Substitutions in a minibinder against a Deinococcus DUF2271 protein

The target is a DUF2271 domain-containing protein from Deinococcus.

Target sequence: MTHDRTLHTLHTRRTLLARLGRAALTLAVASRVAPPLLAQSAAPARPLPWADGLELAVNFSFRAPGGRYNRPYAAVWIEDERGTPVRTLSLWASSAPGKQKYLAELRRWWRGEQKRRATDSTDLVSTVSSPTRLAGNYTVTWDGRSDRHQPVPQGNYVLCLEMAREDGPYGRVRQPLTIGASPFRIAVDSDGELTDVTAELRRRN

Starting binder, 72 residues: SIEKEMEATWKAMKKTHKKLSKMLTKARKAAKSGSKKALKYFAKVKGIYFDFLDLYDAFQIELFLYKQAMAQ

A model of the two together, with the target as the first chain:
């Protein structure tokens, strides 16, 4: 029973084996390319500013089991290519007594927030939090501004989603993005109860 | 090099996956025997699992950078 519940709340062993196999396969393909081709990447020119009128739209669904369930904590946020938090777009968290401990189940988001607090006195939980939600379809948008409301340049970012619920599975989605001036729309791999994830760089209305 | 970084990350993933498998076996054995240590071992399983996810995430970033280099 105890080990079955641990497997239920974590990724299955089959999922972890698939990830290991995909990494090994990808490396085998990559190793067939000569090192000089990889070295063709030159130092970048000065980054361009975020393109006027563009936003990143992130769609996702929360798919829950039938019946009664605890509503998940969730985070949707942007990191730079070094893994430094840039912008928290959405944070679902309960303010009910005794429920604050579940913020730590958003393990990567929470770790980044703790590091940010070490150098910045502001508290994103108190300013970005919104109520936990039922199963459904959701959209959040990014206007290209940091948590400090400063525009960020064009460049490489990582779209991050996390979802965890009491007595339920954990899901983690991390999608690298190159954000320039050209719109795009991509499907992003699902994980856990996070499904139907898409990211679209588009013109704002 | 990006390729050498990818190889190092993959090797760490493989090592961490072996560690996870061994600890899960230990946790299951303790649970079967009713040992109080079972909860401690499952907590370690959870920690190693997240170490693996962090390595997989790092590999995905390295792969993304590799693909960018190839597109030039």
């Amino acid at each position: 029973m105890t080990h079955d519940r641990t497997l239920h709340t974590l990724h299955t062993r089959r999922t972890l084996l698939a990830r290991l196999g995909r990494a090994a396969l990808t490396l085998a393909v990559a190793s067939r390319v000569a090192p000089p081709l990889l070295a063709q990447s030159a130092a970048p020119a000065r980054p361009l500013p975020w393109a006027d009128g563009l936003e990143l739209a992130v769609n996702f669904s929360f798919r829950a089991p039938g019946g009664r369930y605890n509503r998940p904590y969730a985070a949707v946020w942007i990191e730079d290519e070094r893994g430094t938090p840039v912008r928290t777009l959405s944070l679902w968290a309960s303010s009910a007594p005794g429920k604050q401990k579940y913020l730590a189940e958003l393990r990567r988001w929470w770790r980044g927030e703790q590091k940010r607090r070490a150098t910045d006195s502001t508290d994103l939980v108190s300013t970005v939090s919104s109520p936990t939600r039922l199963a459904g379809n959701y959209t959040v948008t990014w206007d290209g501004r940091s948590d400090r409301h400063q525009p960020v340049p064009q460049g490489n970012y990582v779209l991050c989603l996390e979802m965890a619920r009491e007595d339920g599975p954990y899901g983690r989605v991390r999608q690298p993005l190159t954000i320039g001036a050209s719109p795009f729309r991509i499907a992003v791999d699902s994980d856990g109860e996070l499904t139907d994830v898409t990211a679209e760089l588009r013109r704002r209305n | 090099s990006i390729e050498k970084e990818m190889e190092a990350t993959w090797k760490a993933m493989k090592k961490t996956h072996k560690k996870l498998s061994k600890m899960l076996t230990k946790a299951r054995k303790a649970a079967k025997s009713g040992s109080k240590k079972a909860l401690k071992y499952f907590a370690k399983v959870k920690g190693i699992y997240f170490d693996f996810l962090d390595l997989y995430d790092a590999f995905q970033i390295e792969l993304f950078l590799y693909k960018q280099a190839m597109a030039q």

All structures and effects on binding here are computed predictions, not measurements.

The first mutant puts phenylalanine in place of the binder's His17, glutamate in place of Phe50 and lysine in place of Leu63. His17 lies against target Leu17 and Leu20, Phe50 against Arg107 and Tyr170, and Leu63 against Thr26. The prediction is a large regression from the starting baseline. No reliable pose emerges. Charging two hydrophobic contact sites may be costly, but the three effects cannot be separated.

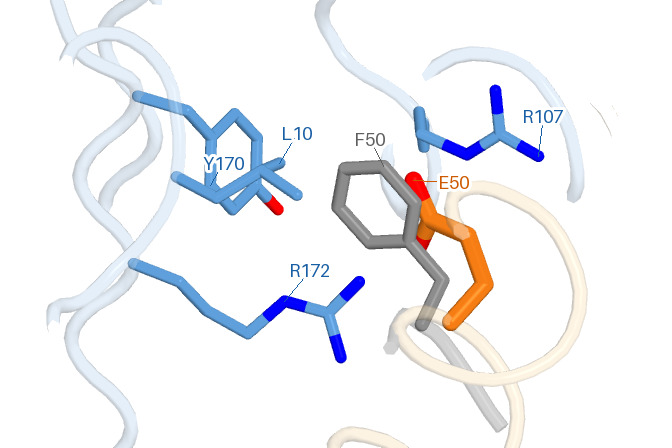
Glutamate in place of Phe50, overlaid on the earlier pose near target Arg107 and Tyr170, with the old side chain gray, the new one orange and target residues blue. Throughout, dashed lines are the polar contacts of just the one model drawn; the text follows the consensus of the predictions, so the two can differ.

The next mutant has glutamine in place of Met70, which touches target Val33 and Leu38 from the end of the binder's second helix. Compared with the baseline, it gives about equivalent predicted binding and is not kept. Gln70 meets target Pro36 instead, suggesting that this edge of the interface does not depend on methionine.

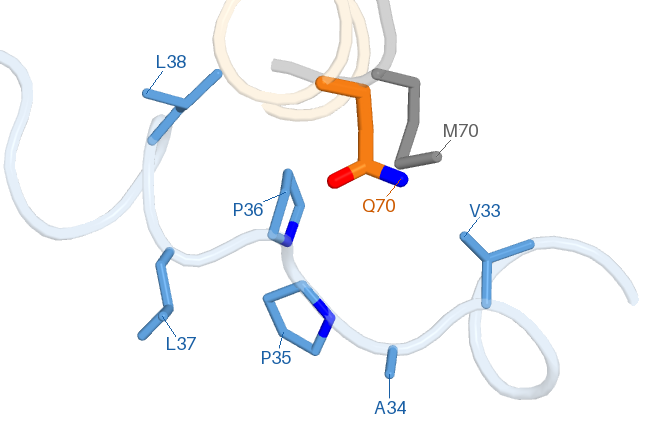
Glutamine in place of Met70, with target Val33, Pro36 and Leu38.

In the binder's first helix, valine goes in place of Leu24, which only grazes target Leu7. Introducing it sharply lowers predicted affinity. The binder cannot be placed with confidence, which so slight a contact does not explain. Leucine favors helices more than valine does and may support the binder's own fold.

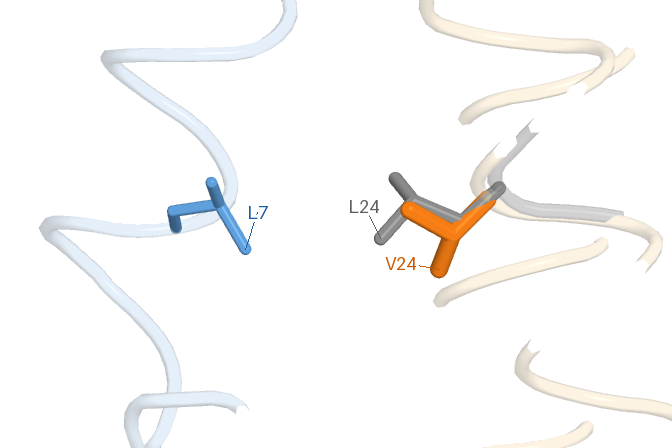
Valine in place of Leu24, overlaid on the earlier pose near target Leu7.

Histidine in place of Lys46 alters a second-helix residue that forms a salt bridge with target Glu105 and sits near the like-charged Arg107. Modelling suggests much poorer binding. The pose becomes uncertain. Histidine is shorter and mostly neutral, so lysine's reach or charge may matter here.

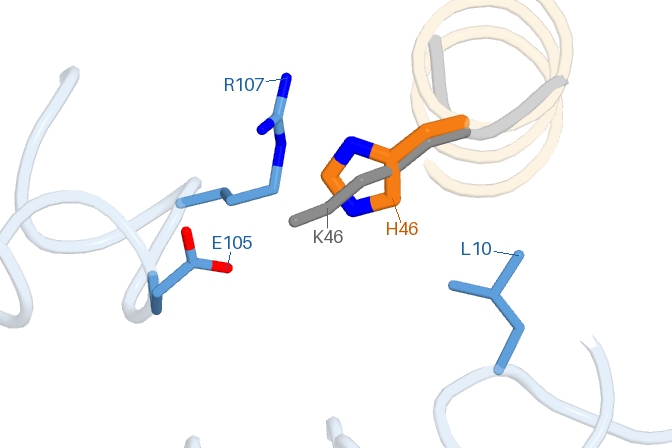
Histidine in place of Lys46, overlaid on the earlier pose near target Glu105 and Arg107.

Further along that helix, glutamine goes in place of Asp57, which forms salt bridges with Arg172 and Arg174 on a target strand. Given this substitution, the model expects greatly improved binding, and the mutant becomes the baseline. Gln57 rests against both arginines and hydrogen-bonds to the side chain and backbone of Arg172, although binder Tyr49 loses contact with target His11. The longer amide can both donate and accept hydrogen bonds, which probably suits this strand better than charge alone.

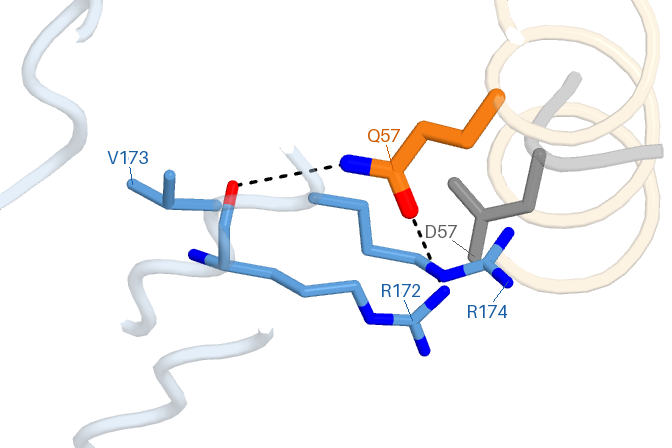
Glutamine in place of Asp57, with target Arg172, Val173 and Arg174.

On this baseline, phenylalanine goes in place of Lys46, which remains near target Arg107 but no longer pairs with Glu105. The predicted result is a large regression. No dependable pose is found. With the salt bridge already absent, its loss cannot be the cause; the site may prefer a flexible, positive side chain to a ring.

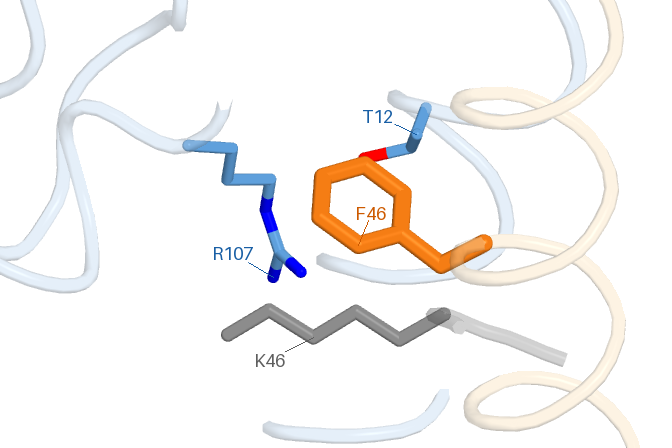
Phenylalanine in place of Lys46, with target Thr12 and Arg107.

Another mutant combines tryptophan in place of Glu3, tyrosine in place of Asp54 and leucine in place of Phe59. Glu3 contacts target Leu38, Asp54 forms salt bridges with Arg111 and Arg172, and Phe59 brushes Ala23 and Leu27. Against the baseline, this produces far looser computed binding. The model cannot settle on a pose. Losing the acid between the arginines is a plausible cause, but it is not isolated.

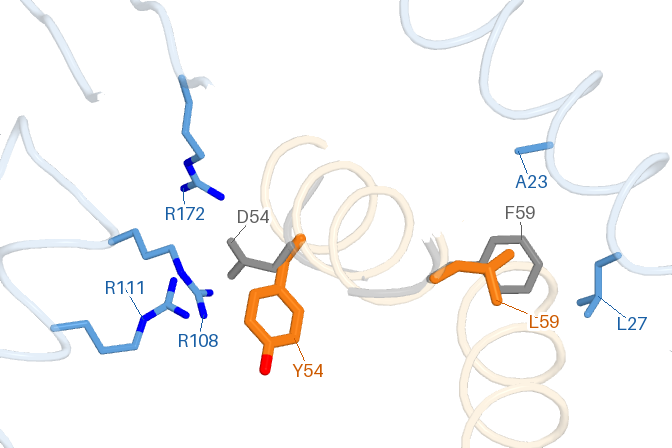
Tyrosine in place of Asp54 and leucine in place of Phe59, overlaid on the earlier pose near target Ala23, Leu27, Arg111 and Arg172.

Next comes histidine in place of Tyr49, whose ring lies on Leu16 in a target helix. Introducing it greatly lowers predicted affinity. The binder's position is left in doubt, perhaps because the smaller, more polar ring covers that leucine poorly.

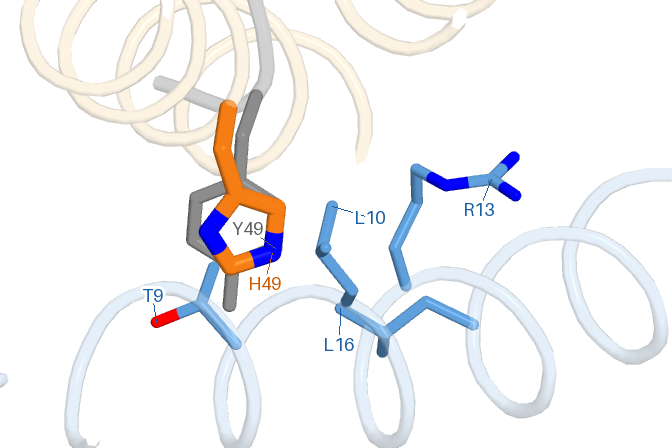
Histidine in place of Tyr49, with target Leu10, Arg13 and Leu16.

The following mutant has glutamate in place of Leu24, asparagine in place of Asp54 and tryptophan in place of Tyr66. Leu24 now skims target Leu10, and Asp54 pairs with Arg111 and Arg172. Tyr66 hydrogen-bonds to the backbone of target Val33 and touches Pro35 and Leu38. The calculation suggests much poorer binding. No trustworthy pose results. Neutralizing Asp54 may contribute, but changing Leu24 alone has already proved damaging, so the blame cannot be assigned.

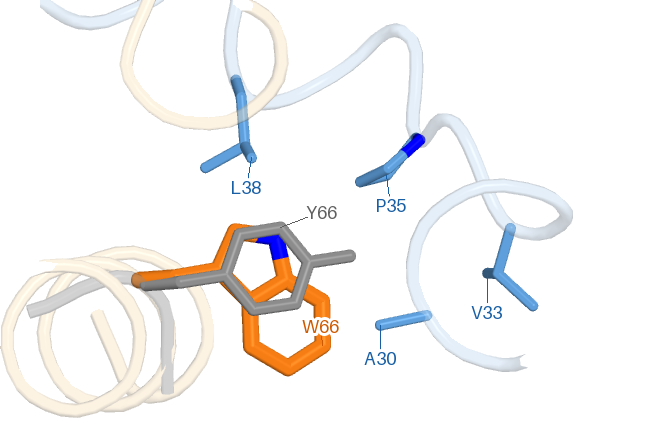
Tryptophan in place of Tyr66, overlaid on the earlier pose near target Val33, Pro35 and Leu38.

Lysine in place of Ala58 lengthens a side chain that only just reaches target Arg174. The model expects essentially unaltered binding, so the baseline stays. The pose shifts, bringing binder Leu24 onto target Leu20 and binder Val45 onto Leu16. Lys58 still only grazes the arginine and can probably point its charge toward solvent.

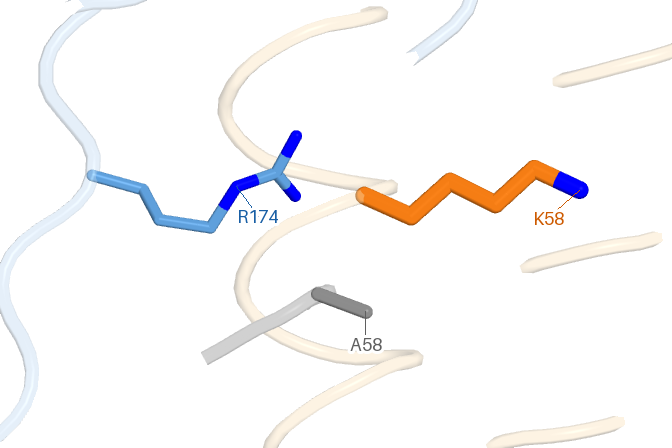
Lysine in place of Ala58, with target Arg174.

Glutamate in place of Lys46 comes together with phenylalanine in place of Leu63 and leucine in place of Ala69. Lys46 is near target Arg107, Leu63 lightly touches Thr26, and Ala69 has no stable partner. The prediction is a regression from the baseline. In a shifted pose, Glu46 forms a salt bridge with target Arg19, Phe63 has no lasting contact, and Leu69 brushes target residues 40 to 42. Binder Gln68 loses its hydrogen bond to target Asn156. The new charge pair apparently does not repay the rearrangement, though no single substitution can be blamed.

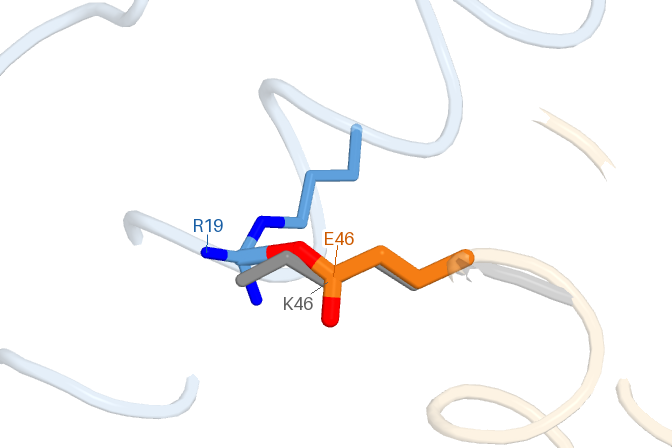
Glutamate in place of Lys46, with target Arg19 and the old binder overlaid on the new pose.

Tryptophan then goes in place of Arg28, a first-helix residue with no consistent target contact in this baseline. It produces looser predicted binding. Trp28 does reach target Leu17, so the contacts do not explain the decline, and an added hydrophobic contact is no guarantee of a gain.

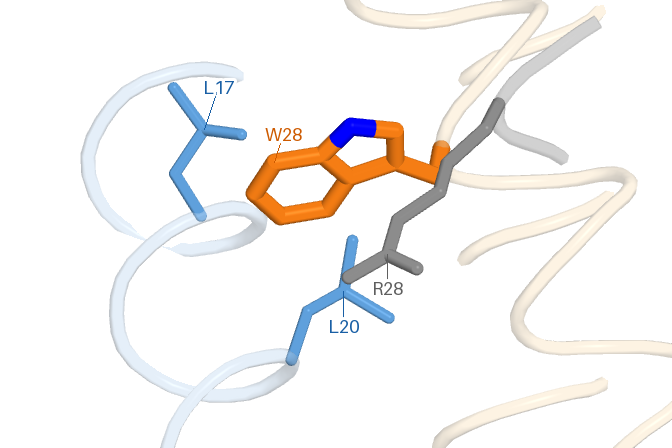
Tryptophan in place of Arg28, with target Leu17 and Leu20 and the old binder overlaid on the new pose.

The next mutant carries glutamine in place of Ala31, histidine in place of Lys46 and arginine in place of Gln57. Ala31 grazes target His3, Lys46 neighbors Arg107, and Gln57 engages Arg172 and Arg174. Introducing these sharply lowers expected affinity. The binder adopts a different pose, with His46 touching target Tyr170 and hydrogen-bonding to Asp191, while Gln31 and Arg57 lack stable partners. The target's arginines may repel Arg57, but His46 was already harmful alone.

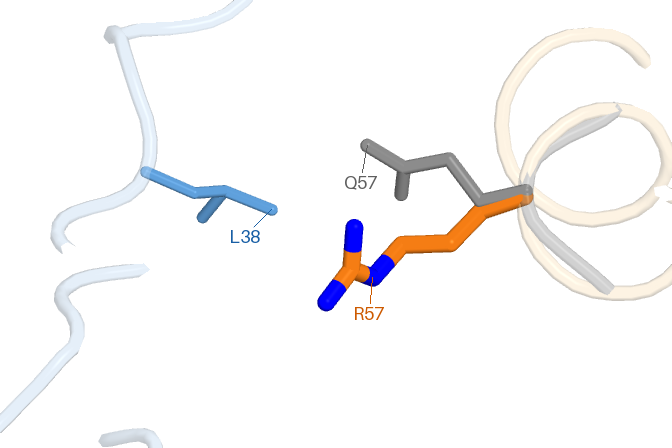
Arginine in place of Gln57, with target Leu38 and the old binder overlaid on the new pose.

Valine in place of Phe52 shrinks a side chain that sits against target Leu20. Modelling suggests poorer binding. Val52 touches target Leu16 instead. Binder Tyr66 gains contact with target Ala34, but Gln68 loses its hydrogen bond to Asn156. The large ring probably fills the space beside the target helix better.

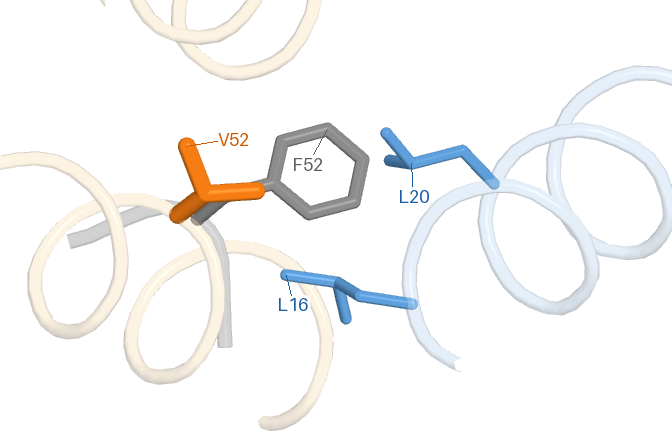
Valine in place of Phe52, with target Leu16 and Leu20.

Near the binder's N terminus, alanine goes in place of Glu3, which contacts target Leu38. Given this, the model expects improved binding, and the mutant becomes the baseline. Ala3 just brushes target Leu27, and binder Met70 gains contact with Ala34. Removing a charge beside hydrophobic residues may help, even though binder Arg28 and Lys46 now approach the like-charged target Arg13 and Arg5, respectively.

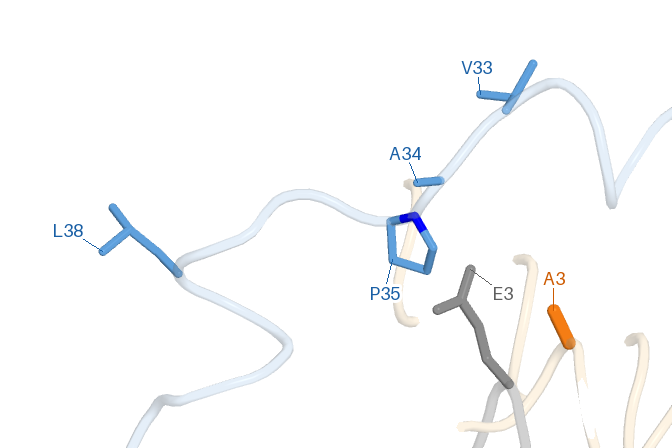
Alanine in place of Glu3, with target Val33, Ala34, Pro35 and Leu38.

Another mutant puts methionine in place of the binder's Leu20 and lysine in place of both Leu39 and Asp51. Leu20 lightly touches target Leu16, and the other two have no regular target contacts. The prediction is an improvement on the baseline, and all three are kept. Met20 settles against Leu16, while neither lysine engages the target. Binder Leu65 gains contact with target Glu81, whereas Tyr66 loses its hydrogen bond to Val33 and Met70 leaves Pro35. Flexible methionine may fit better, but the credit belongs to the set.

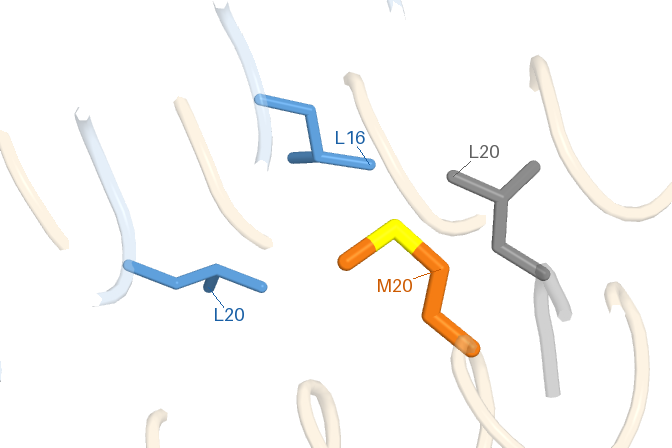
Methionine in place of the binder's Leu20, with target Leu16 and Leu20.

The best design overall carries Ala3, Met20, Lys39, Lys51 and Gln57. It is predicted to bind far better than the start, with a confidently modelled interface.

Final binder: SIAKEMEATWKAMKKTHKKMSKMLTKARKAAKSGSKKAKKYFAKVKGIYFKFLDLYQAFQIELFLYKQAMAQ

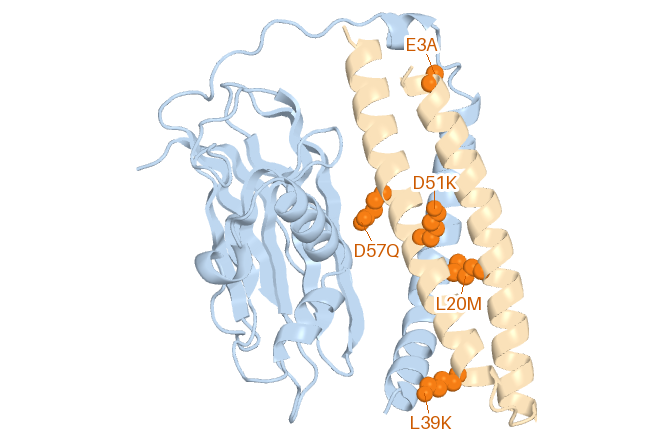
The final complex, with the target pale blue, the binder pale orange and side chains that differ from the start as orange spheres.

The predictions favor a binder that covers two target surfaces. Against the helix bearing Leu16, Leu20, Ala23 and Leu27, they favor large aromatics at binder positions 49 and 52, where smaller replacements do worse. Binder Trp10, Met13, Met20 and Phe59 extend this hydrophobic cover, though none is tested alone. Against the arginine-rich surface, they favor glutamine at 57, hydrogen-bonding to target Arg172. They probably also favor an acid at 54, between Arg111 and Arg172, although it changes only in combinations. Binder Ile61 and Phe64 meet target Pro176, and Gln68 hydrogen-bonds to Asn156 and Thr178, but these positions are never varied.

The predictions also favor alanine over glutamate at binder position 3, and keeping Leu24, Arg28 and Lys46 even though their contacts say little about why. Positions 58 and 70 tolerate the polar replacements tried. They argue against rings at 28 or 46, and against assuming that an extra salt bridge or hydrophobic contact makes a better interface.